The starting design is a nanobody set against a largely helical face of the Streptomyces sporulation protein SsgA.

Target sequence: MSALRRQERQDGAVVRTVERELEFELVQPSRPGAPHPVGVPTRLLYRTDEPGSVRLAFHIESGAPVEWVVERDLLIEGVFRPTGEGEVQVWPSRGDGGRPLVCLALDSPFGRAVLCAPMEPVKAWLERTVILVPPAQDPLPPPTSDDDGDEDGDGDGDGPG

Starting design: QVQLVESGGALVQPGGSLRLSCAASGFTSSSIEMRWYRQAPGKEREWVAGIDLLLGVASYEDSVKGRFTISRDDARNTVYLQMNSLKPEDTAVYYCAKIDLDRSVGRKYYWGQGTQVTVSS

Co-folded model of the target and the binder:
């Protein structure tokens, strides 16, 4: 089951969420003869009041989960091809038997972790988030003739003809 | 270089149908989305529909849901907008856009020149 729909009410506003719980495999450096990946219960969360972002909550040990906020577009791209921004890298991979995986590298002050999950549940969850909230529309540039010379090079994709 | 070529705009009667095409040349692996926008006289350009090139998921602005369908032909690098049950308020210049995601600059838009759709009796 790729999606868990939940309505969350707060005073006067409705926030909708798309959640998926699954197990990531923590890929660790291993000595020859004893590689033992560790399963990490993980909650994927998308909230309609934060439409460009997704939240990944990794339950590595007892105590509070380690939470990462990642751009939805970055994670979508990473399902299909290697990508990264800042402390997050995402790429497709294959596990035992050629099963498709999606992998993340997360750099923190405490070290670098690499985690992998089955690709299909992650992809299905992302599809539901896009159906629920289509990608945000970037502002259009102002008219270019005799205008104030507004810059199109923000990096956010205004590309007037 | 990336070029987008739109076609299919025409004069049609209310209730009619029309299919727009947007053929992309110079397609790259960094492309993430194709979108249709429209601009009616005196109005701002507005998003109409989009298709995610990675997931294949289509999305629509509320006023066109159920009437318009975006689709793609992977073999021809072409995106279509099938417009049914056309109304006078659909009259606009329709623009195709391709969105690339480049890590060093973010999103980059490429635009077609537009094709006129006129819905009138």

All structures and binding changes here are computed predictions, with nothing measured in the lab. Numbering is sequential along each chain, not by an antibody scheme.

In the binder's CDR2 loop, Leu54 and Leu55 cover target Ile76 and Phe80, while Val57 meets target Glu127 and Val130. Binder Glu33 and Trp47 rest on target Pro135 and Pro134, respectively. From CDR3, Arg107 forms salt bridges with target Asp73 and Asp138.

## Variant 1

Problem: What happens if the binder changes leucine 54 to asparagine, leucine 55 to histidine and arginine 107 to leucine?

Solution: The predicted effect is strongly negative, and no reliable pose emerges. Polar side chains probably suit target Ile76 and Phe80 poorly, and leucine cannot replace arginine's salt bridges. The starting design remains the current lead.

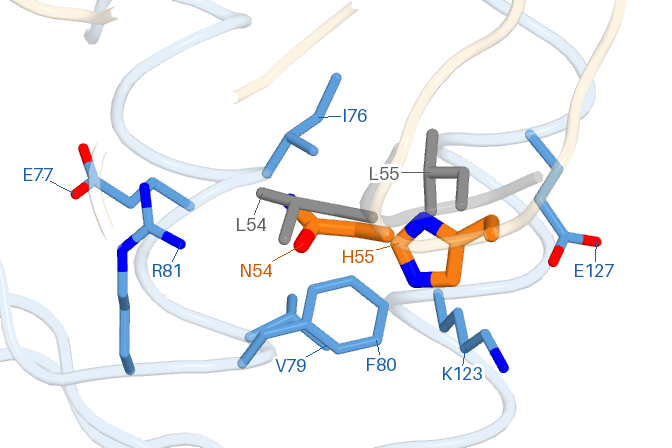
Leucine 54 to asparagine and leucine 55 to histidine, overlaid on the earlier pose, with old side chains gray, new ones orange and target residues, including Ile76 and Phe80, blue. Dashes in these pictures mark polar contacts in a single prediction; the text follows the consensus of the predictions, so the two can differ.

## Variant 2

Problem: What about aspartate 52 to histidine and valine 57 to isoleucine in CDR2, with tyrosine 110 to lysine in CDR3?

Solution: This is predicted to improve binding and becomes the current lead. The pose shifts, and the larger Ile57 adds target Ile131 to valine's contacts. Position 52 grazes target Ile76 and now Pro135, while 110 has no steady partner either way. Fuller hydrophobic packing may explain the gain, though no change is isolated.

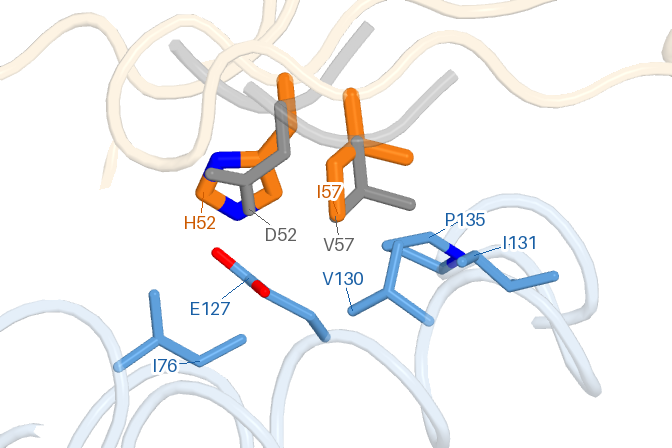
Valine 57 to isoleucine and aspartate 52 to histidine, near target Ile76, Ile131 and Pro135.

## Variant 3

Problem: How do leucine 54 to isoleucine, leucine 55 to proline and tyrosine 109 to isoleucine fare?

Solution: They are predicted to impair binding severely, leaving the pose uncertain, and are dropped. Proline may distort the loop covering target Ile76 and Phe80, though tyrosine's contact with target Pro141 is also at stake.

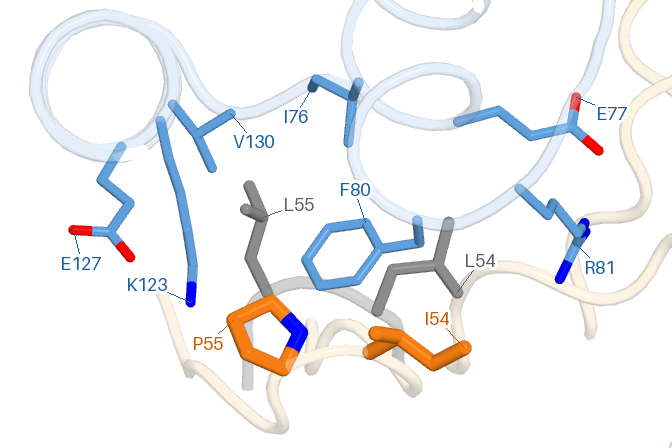
Leucine 54 to isoleucine and leucine 55 to proline, overlaid on the earlier pose by target Ile76 and Phe80.

## Variant 4

Problem: What follows from histidine 52 to tyrosine, leucine 101 to asparagine and serine 104 to histidine?

Solution: The predicted effect is sharply negative, with no dependable pose, so the current lead stays. Tyrosine might crowd target Ile76 and Pro135, and asparagine might lose leucine's packing against target Asp73. Binder Ser104 has no steady contact to lose.

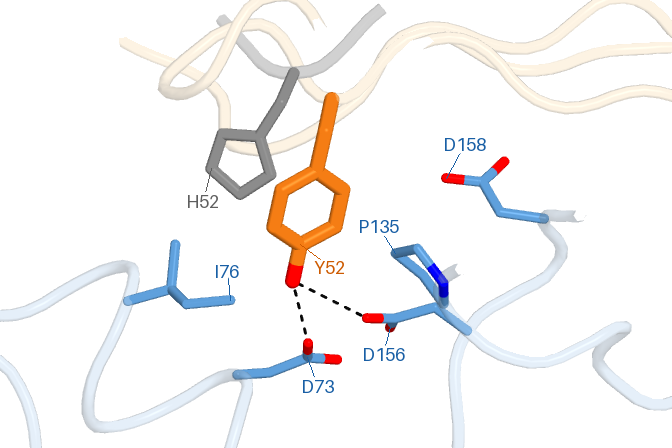
Histidine 52 to tyrosine, with target Asp73, Ile76 and Pro135.

## Variant 5

Problem: Where do glutamate 33 to tryptophan, leucine 54 to methionine and arginine 107 to valine take us?

Solution: They are predicted to impair binding greatly and are set aside. No trustworthy pose shows why, but valine cannot pair with target Asp73 and Asp138, and tryptophan may be too bulky beside target Pro135.

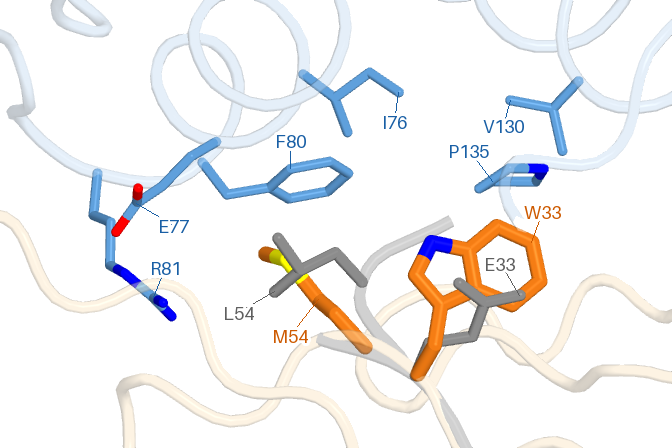
Leucine 54 to methionine and glutamate 33 to tryptophan, overlaid on the earlier pose near target Phe80 and Pro135.

## Variant 6

Problem: Take isoleucine 57 to arginine, leucine 101 to asparagine and arginine 103 to leucine. What do you expect?

Solution: The predicted effect is strongly negative, the pose is unresolved, and the current lead holds. Arg57 puts charge where isoleucine meets target Val130 and Ile131, a plausible mismatch. The other changes may disturb contacts around target Asp73 and Glu85.

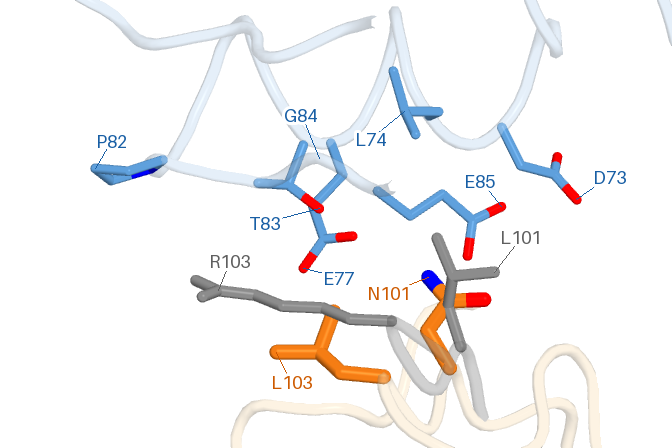
Arginine 103 to leucine and leucine 101 to asparagine, overlaid on the earlier pose near target Asp73 and Glu85.

## Variant 7

Problem: How does CDR2 respond to leucine 54 to tryptophan, leucine 55 to isoleucine and serine 59 to arginine?

Solution: This variant is predicted to impair binding badly and is discarded. It cannot be placed with confidence. Reshaped side chains may fit poorly against target Ile76 and Phe80, as may a long arginine where serine meets target Pro134.

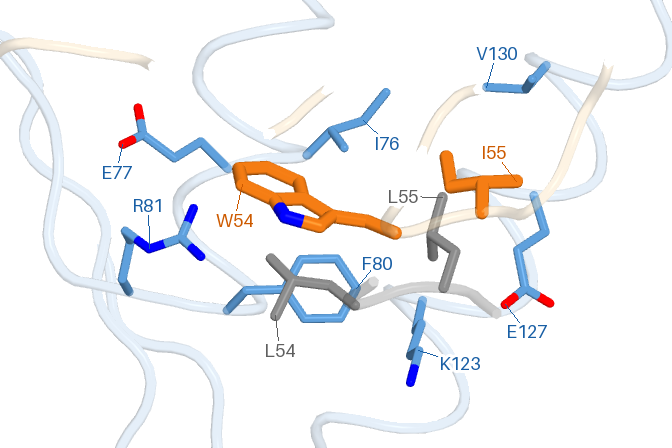
Leucine 54 to tryptophan and leucine 55 to isoleucine, with target Ile76, Phe80 and Val130.

## Variant 8

Problem: And serine 29 to tryptophan, leucine 54 to phenylalanine and serine 59 to arginine?

Solution: The predicted effect is very negative, with no credible pose, so nothing is kept. All three side chains grow, possibly crowding their respective target partners Arg81, Phe80 and Pro134.

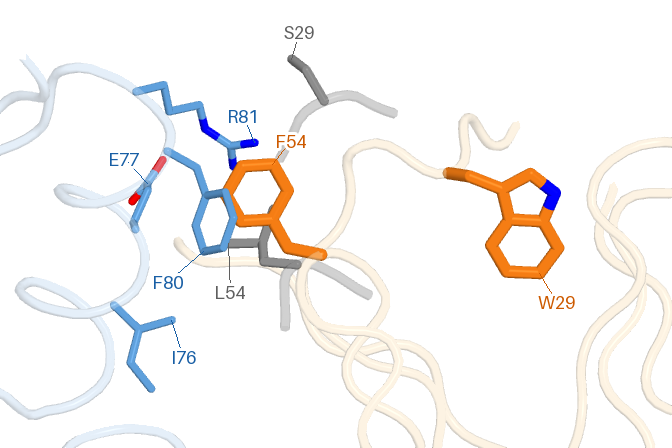
Leucine 54 to phenylalanine and serine 29 to tryptophan, overlaid on the earlier pose by target Phe80 and Arg81.

## Variant 9

Problem: What comes of serine 29 to tyrosine, leucine 54 to arginine and lysine 110 to tyrosine?

Solution: The predicted effect is about neutral, and the current lead stays. Arg54 loses target Ile76, keeps Phe80 and forms a salt bridge with Glu77, perhaps offset by repulsion from target Arg81. Tyr29 hydrogen-bonds to that arginine, as serine's backbone does, and also packs against it. Position 110 still has no steady contact.

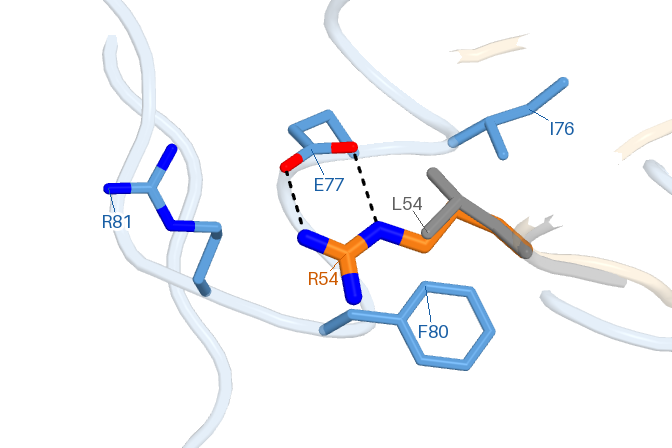
Leucine 54 to arginine, among target Glu77, Phe80 and Arg81.

## Variant 10

Problem: What would glutamate 33 to leucine, leucine 55 to isoleucine and arginine 103 to lysine do?

Solution: They are predicted to impair binding severely, give no reliable pose and are dropped. Isoleucine branches closer to the backbone than leucine and may fit target Ile76, Phe80 and Val130 less well. Replacing the glutamate beside target Pro135 could also matter.

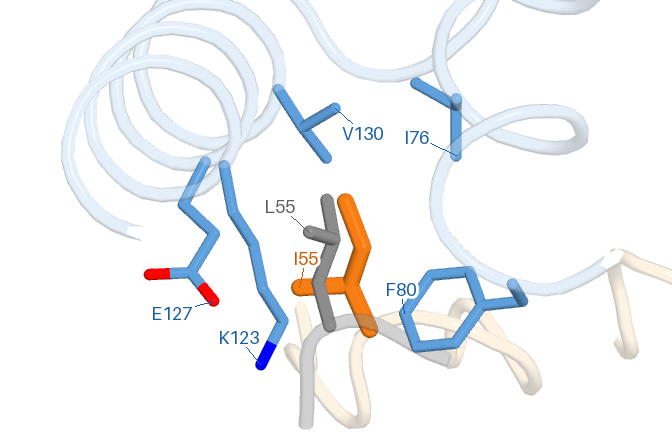
Leucine 55 to isoleucine, with target Ile76, Phe80 and Val130.

## Variant 11

Problem: What does tyrosine 109 to methionine do alone?

Solution: Predicted binding is essentially unchanged, so the current lead remains. Both side chains lie against target Pro141, suggesting that this contact needs no aromatic ring.

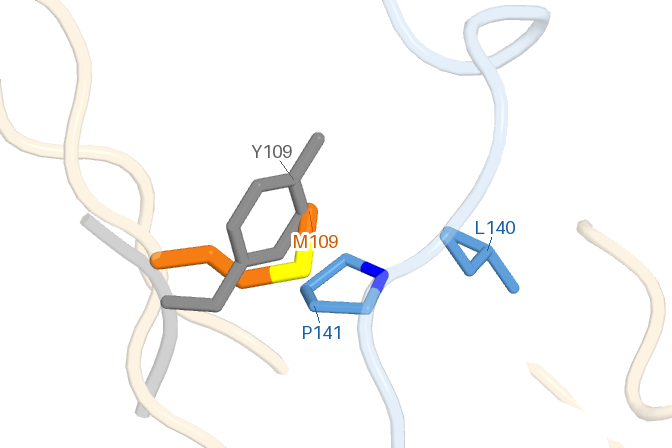
Tyrosine 109 to methionine, beside target Leu140 and Pro141.

## Variant 12

Problem: How about leucine 55 to valine, leucine 101 to alanine and tyrosine 109 to histidine?

Solution: A large negative effect is predicted, with no settled pose, and the changes are dropped. The shorter side chains at 55 and 101 probably give up packing around target Phe80 and Asp73.

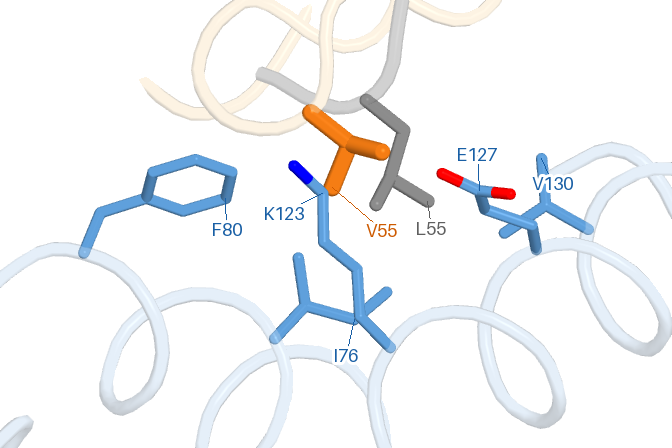
Leucine 55 to valine, with target Ile76, Phe80 and Val130.

## Variant 13

Problem: In CDR1, what is the effect of serine 30 to leucine?

Solution: It is predicted to impair binding greatly, so serine stays. Serine brushes target Arg81, and leucine brushes both Arg81 and Glu77. Elsewhere, binder Trp47 loses target Pro134, and binder Arg107 loses its hydrogen bond to target Pro135. These modest differences do not explain so large a drop.

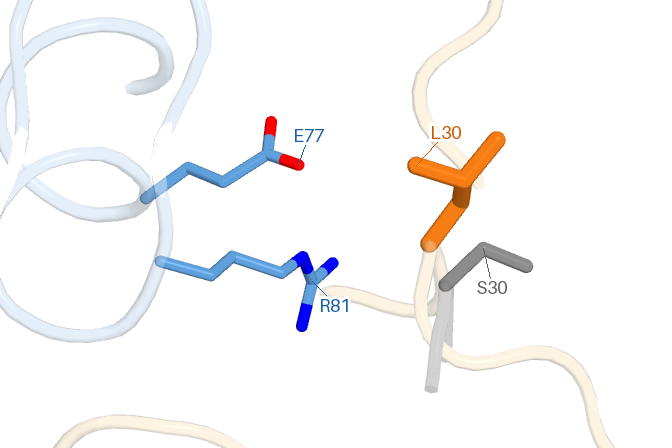
Serine 30 to leucine, near target Glu77 and Arg81.

## Variant 14

Problem: In CDR3, what is the effect of leucine 101 to arginine?

Solution: The predicted effect is strongly positive, making this the current lead. Arginine keeps leucine's packing against target Asp73, adding salt bridges to Glu77 and Glu85 and a hydrogen bond to Thr83. A long, positive side chain appears well matched to this acidic patch. The pose also shifts, pairing binder Arg35 with target Asp138.

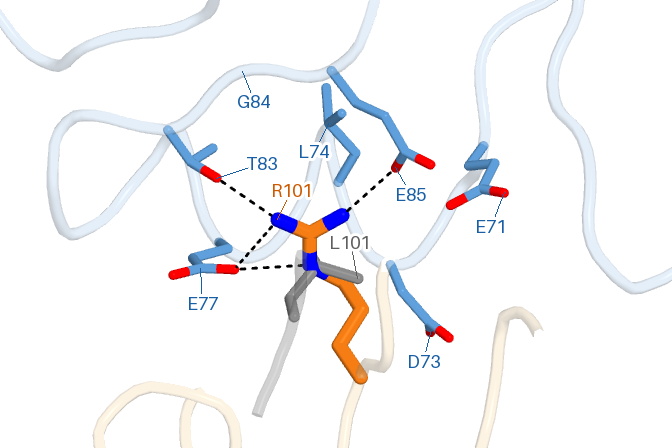
Leucine 101 to arginine, among target Asp73, Glu77, Thr83 and Glu85.

## Variant 15

Problem: What follows from arginine 35 to asparagine, leucine 54 to arginine and tyrosine 109 to leucine?

Solution: Together they are predicted to improve binding, and the variant becomes the current lead. Arg54 trades packing against target Ile76 for a salt bridge with Glu77. Asn35 gives up target Pro135 and Asp138 and only grazes Ala136, while Leu109 leaves target Pro141 and skims Leu140. The gain may lie in the shifted pose, which brings binder Ile32 and Glu33 against target Pro135.

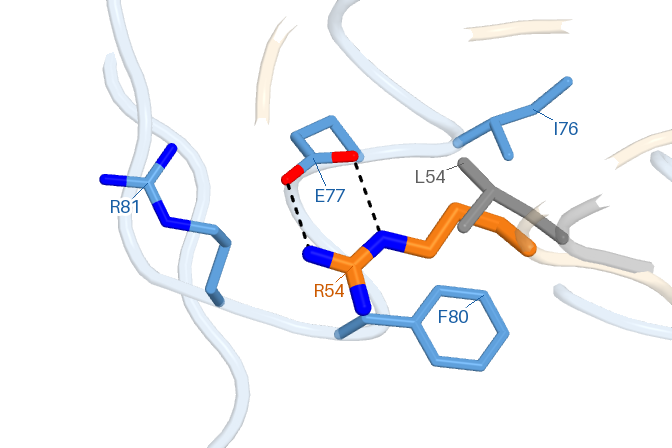
Leucine 54 to arginine, beside target Ile76, Glu77, Phe80 and Arg81.

## Variant 16

Problem: How do serine 29 to phenylalanine, asparagine 35 to arginine and arginine 101 to leucine fare?

Solution: The predicted effect is negative, so the current lead holds. Leu101 rests against target Asp73 and Glu77 but lacks arginine's salt bridge to Glu85, a likely cost given variant 14. Phe29 also loses serine's contact with target Arg81, although Arg35 gains a hydrogen bond to the backbone of target Pro135.

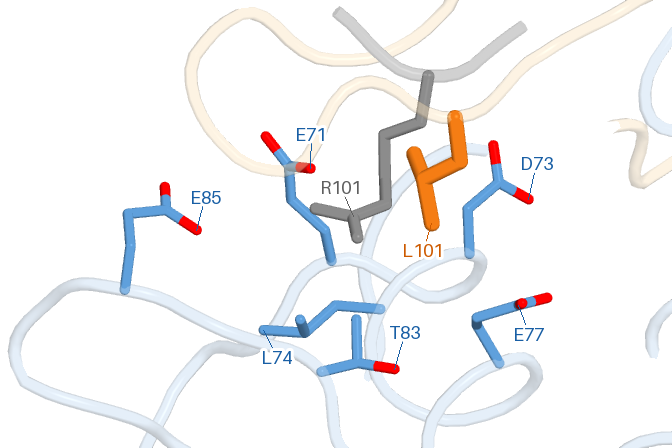
Arginine 101 to leucine, near target Asp73, Glu77 and Glu85.

## Variant 17

Problem: What does arginine 103 to histidine do alone?

Solution: The predicted effect is roughly neutral, and arginine stays. Histidine packs against and hydrogen-bonds to target Glu85, which arginine hardly reaches. However, the pose shifts and binder Trp111 loses target Pro143, possibly cancelling the benefit.

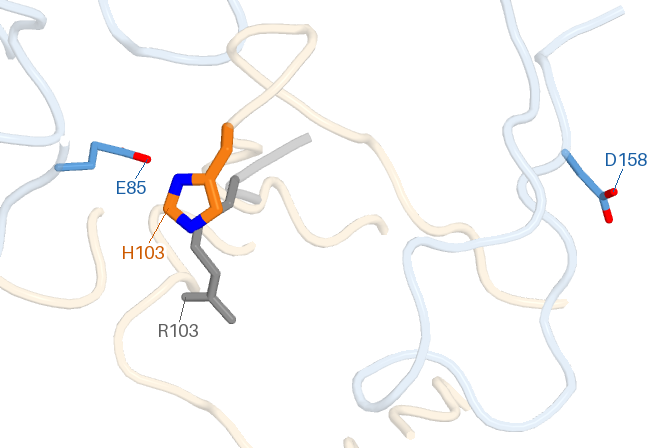
Arginine 103 to histidine, with target Glu85 and Asp158.

## Variant 18

Problem: What happens with arginine 54 to leucine?

Solution: Predicted binding is about the same, and the current lead is retained. Leucine regains target Ile76 and gives up the salt bridge to Glu77, which binder Arg101 takes over. This suggests that the gain in variant 15 owes more to position 35, position 109 or both.

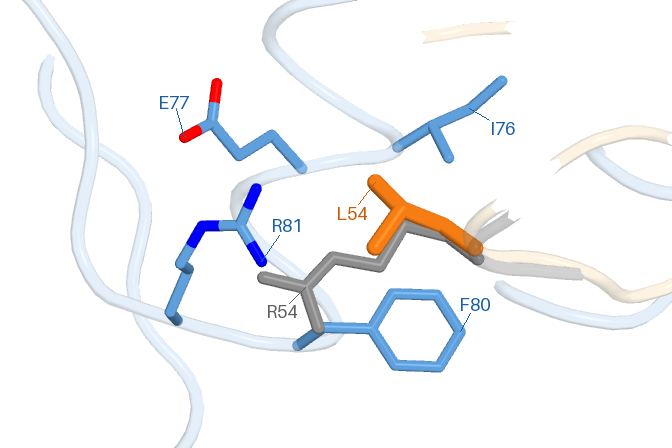
Arginine 54 to leucine, beside target Ile76, Glu77 and Phe80.

## What SsgA wants from a binder

The best design is variant 15, predicted to bind far better than the start. It carries His52, Ile57 and Lys110 from variant 2, Arg101 from variant 14, and its own Asn35, Arg54 and Leu109.

Final design: QVQLVESGGALVQPGGSLRLSCAASGFTSSSIEMNWYRQAPGKEREWVAGIHLRLGIASYEDSVKGRFTISRDDARNTVYLQMNSLKPEDTAVYYCAKIDRDRSVGRKLKWGQGTQVTVSS

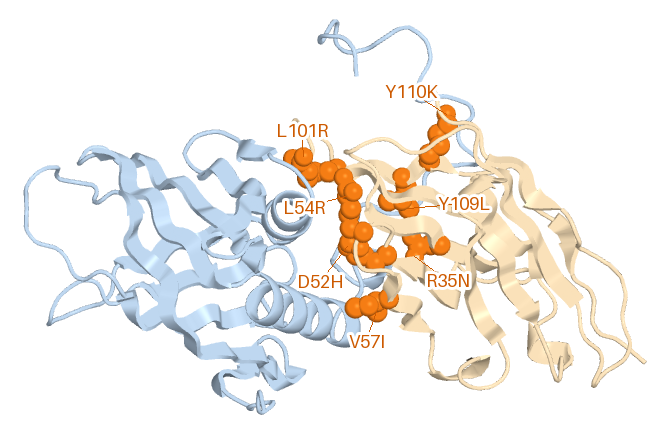
The final complex, with the target pale blue, the binder pale orange and side chains that differ from the start as orange spheres.

The predictions favor hydrophobic CDR2 side chains against the target's helices: Leu55 on target Ile76, Phe80 and Val130, and Ile57 on target Val130 and Ile131. Binder position 54 accepts either leucine or arginine, both of which reach target Phe80.

They also favor positive charge in CDR3 facing the target's acidic residues. Arg101, paired with target Glu85, has the clearest support. Arg107 bridges target Asp73 and Asp138, though it is never changed alone. Binder positions 103 and 109 allow some variation.

The predictions argue against leucine at binder position 30. Less certainly, because these changes come only in combinations, they disfavor replacing Leu55 or Arg107, putting arginine at 57 or 59, and placing a bulky hydrophobic side chain at 33.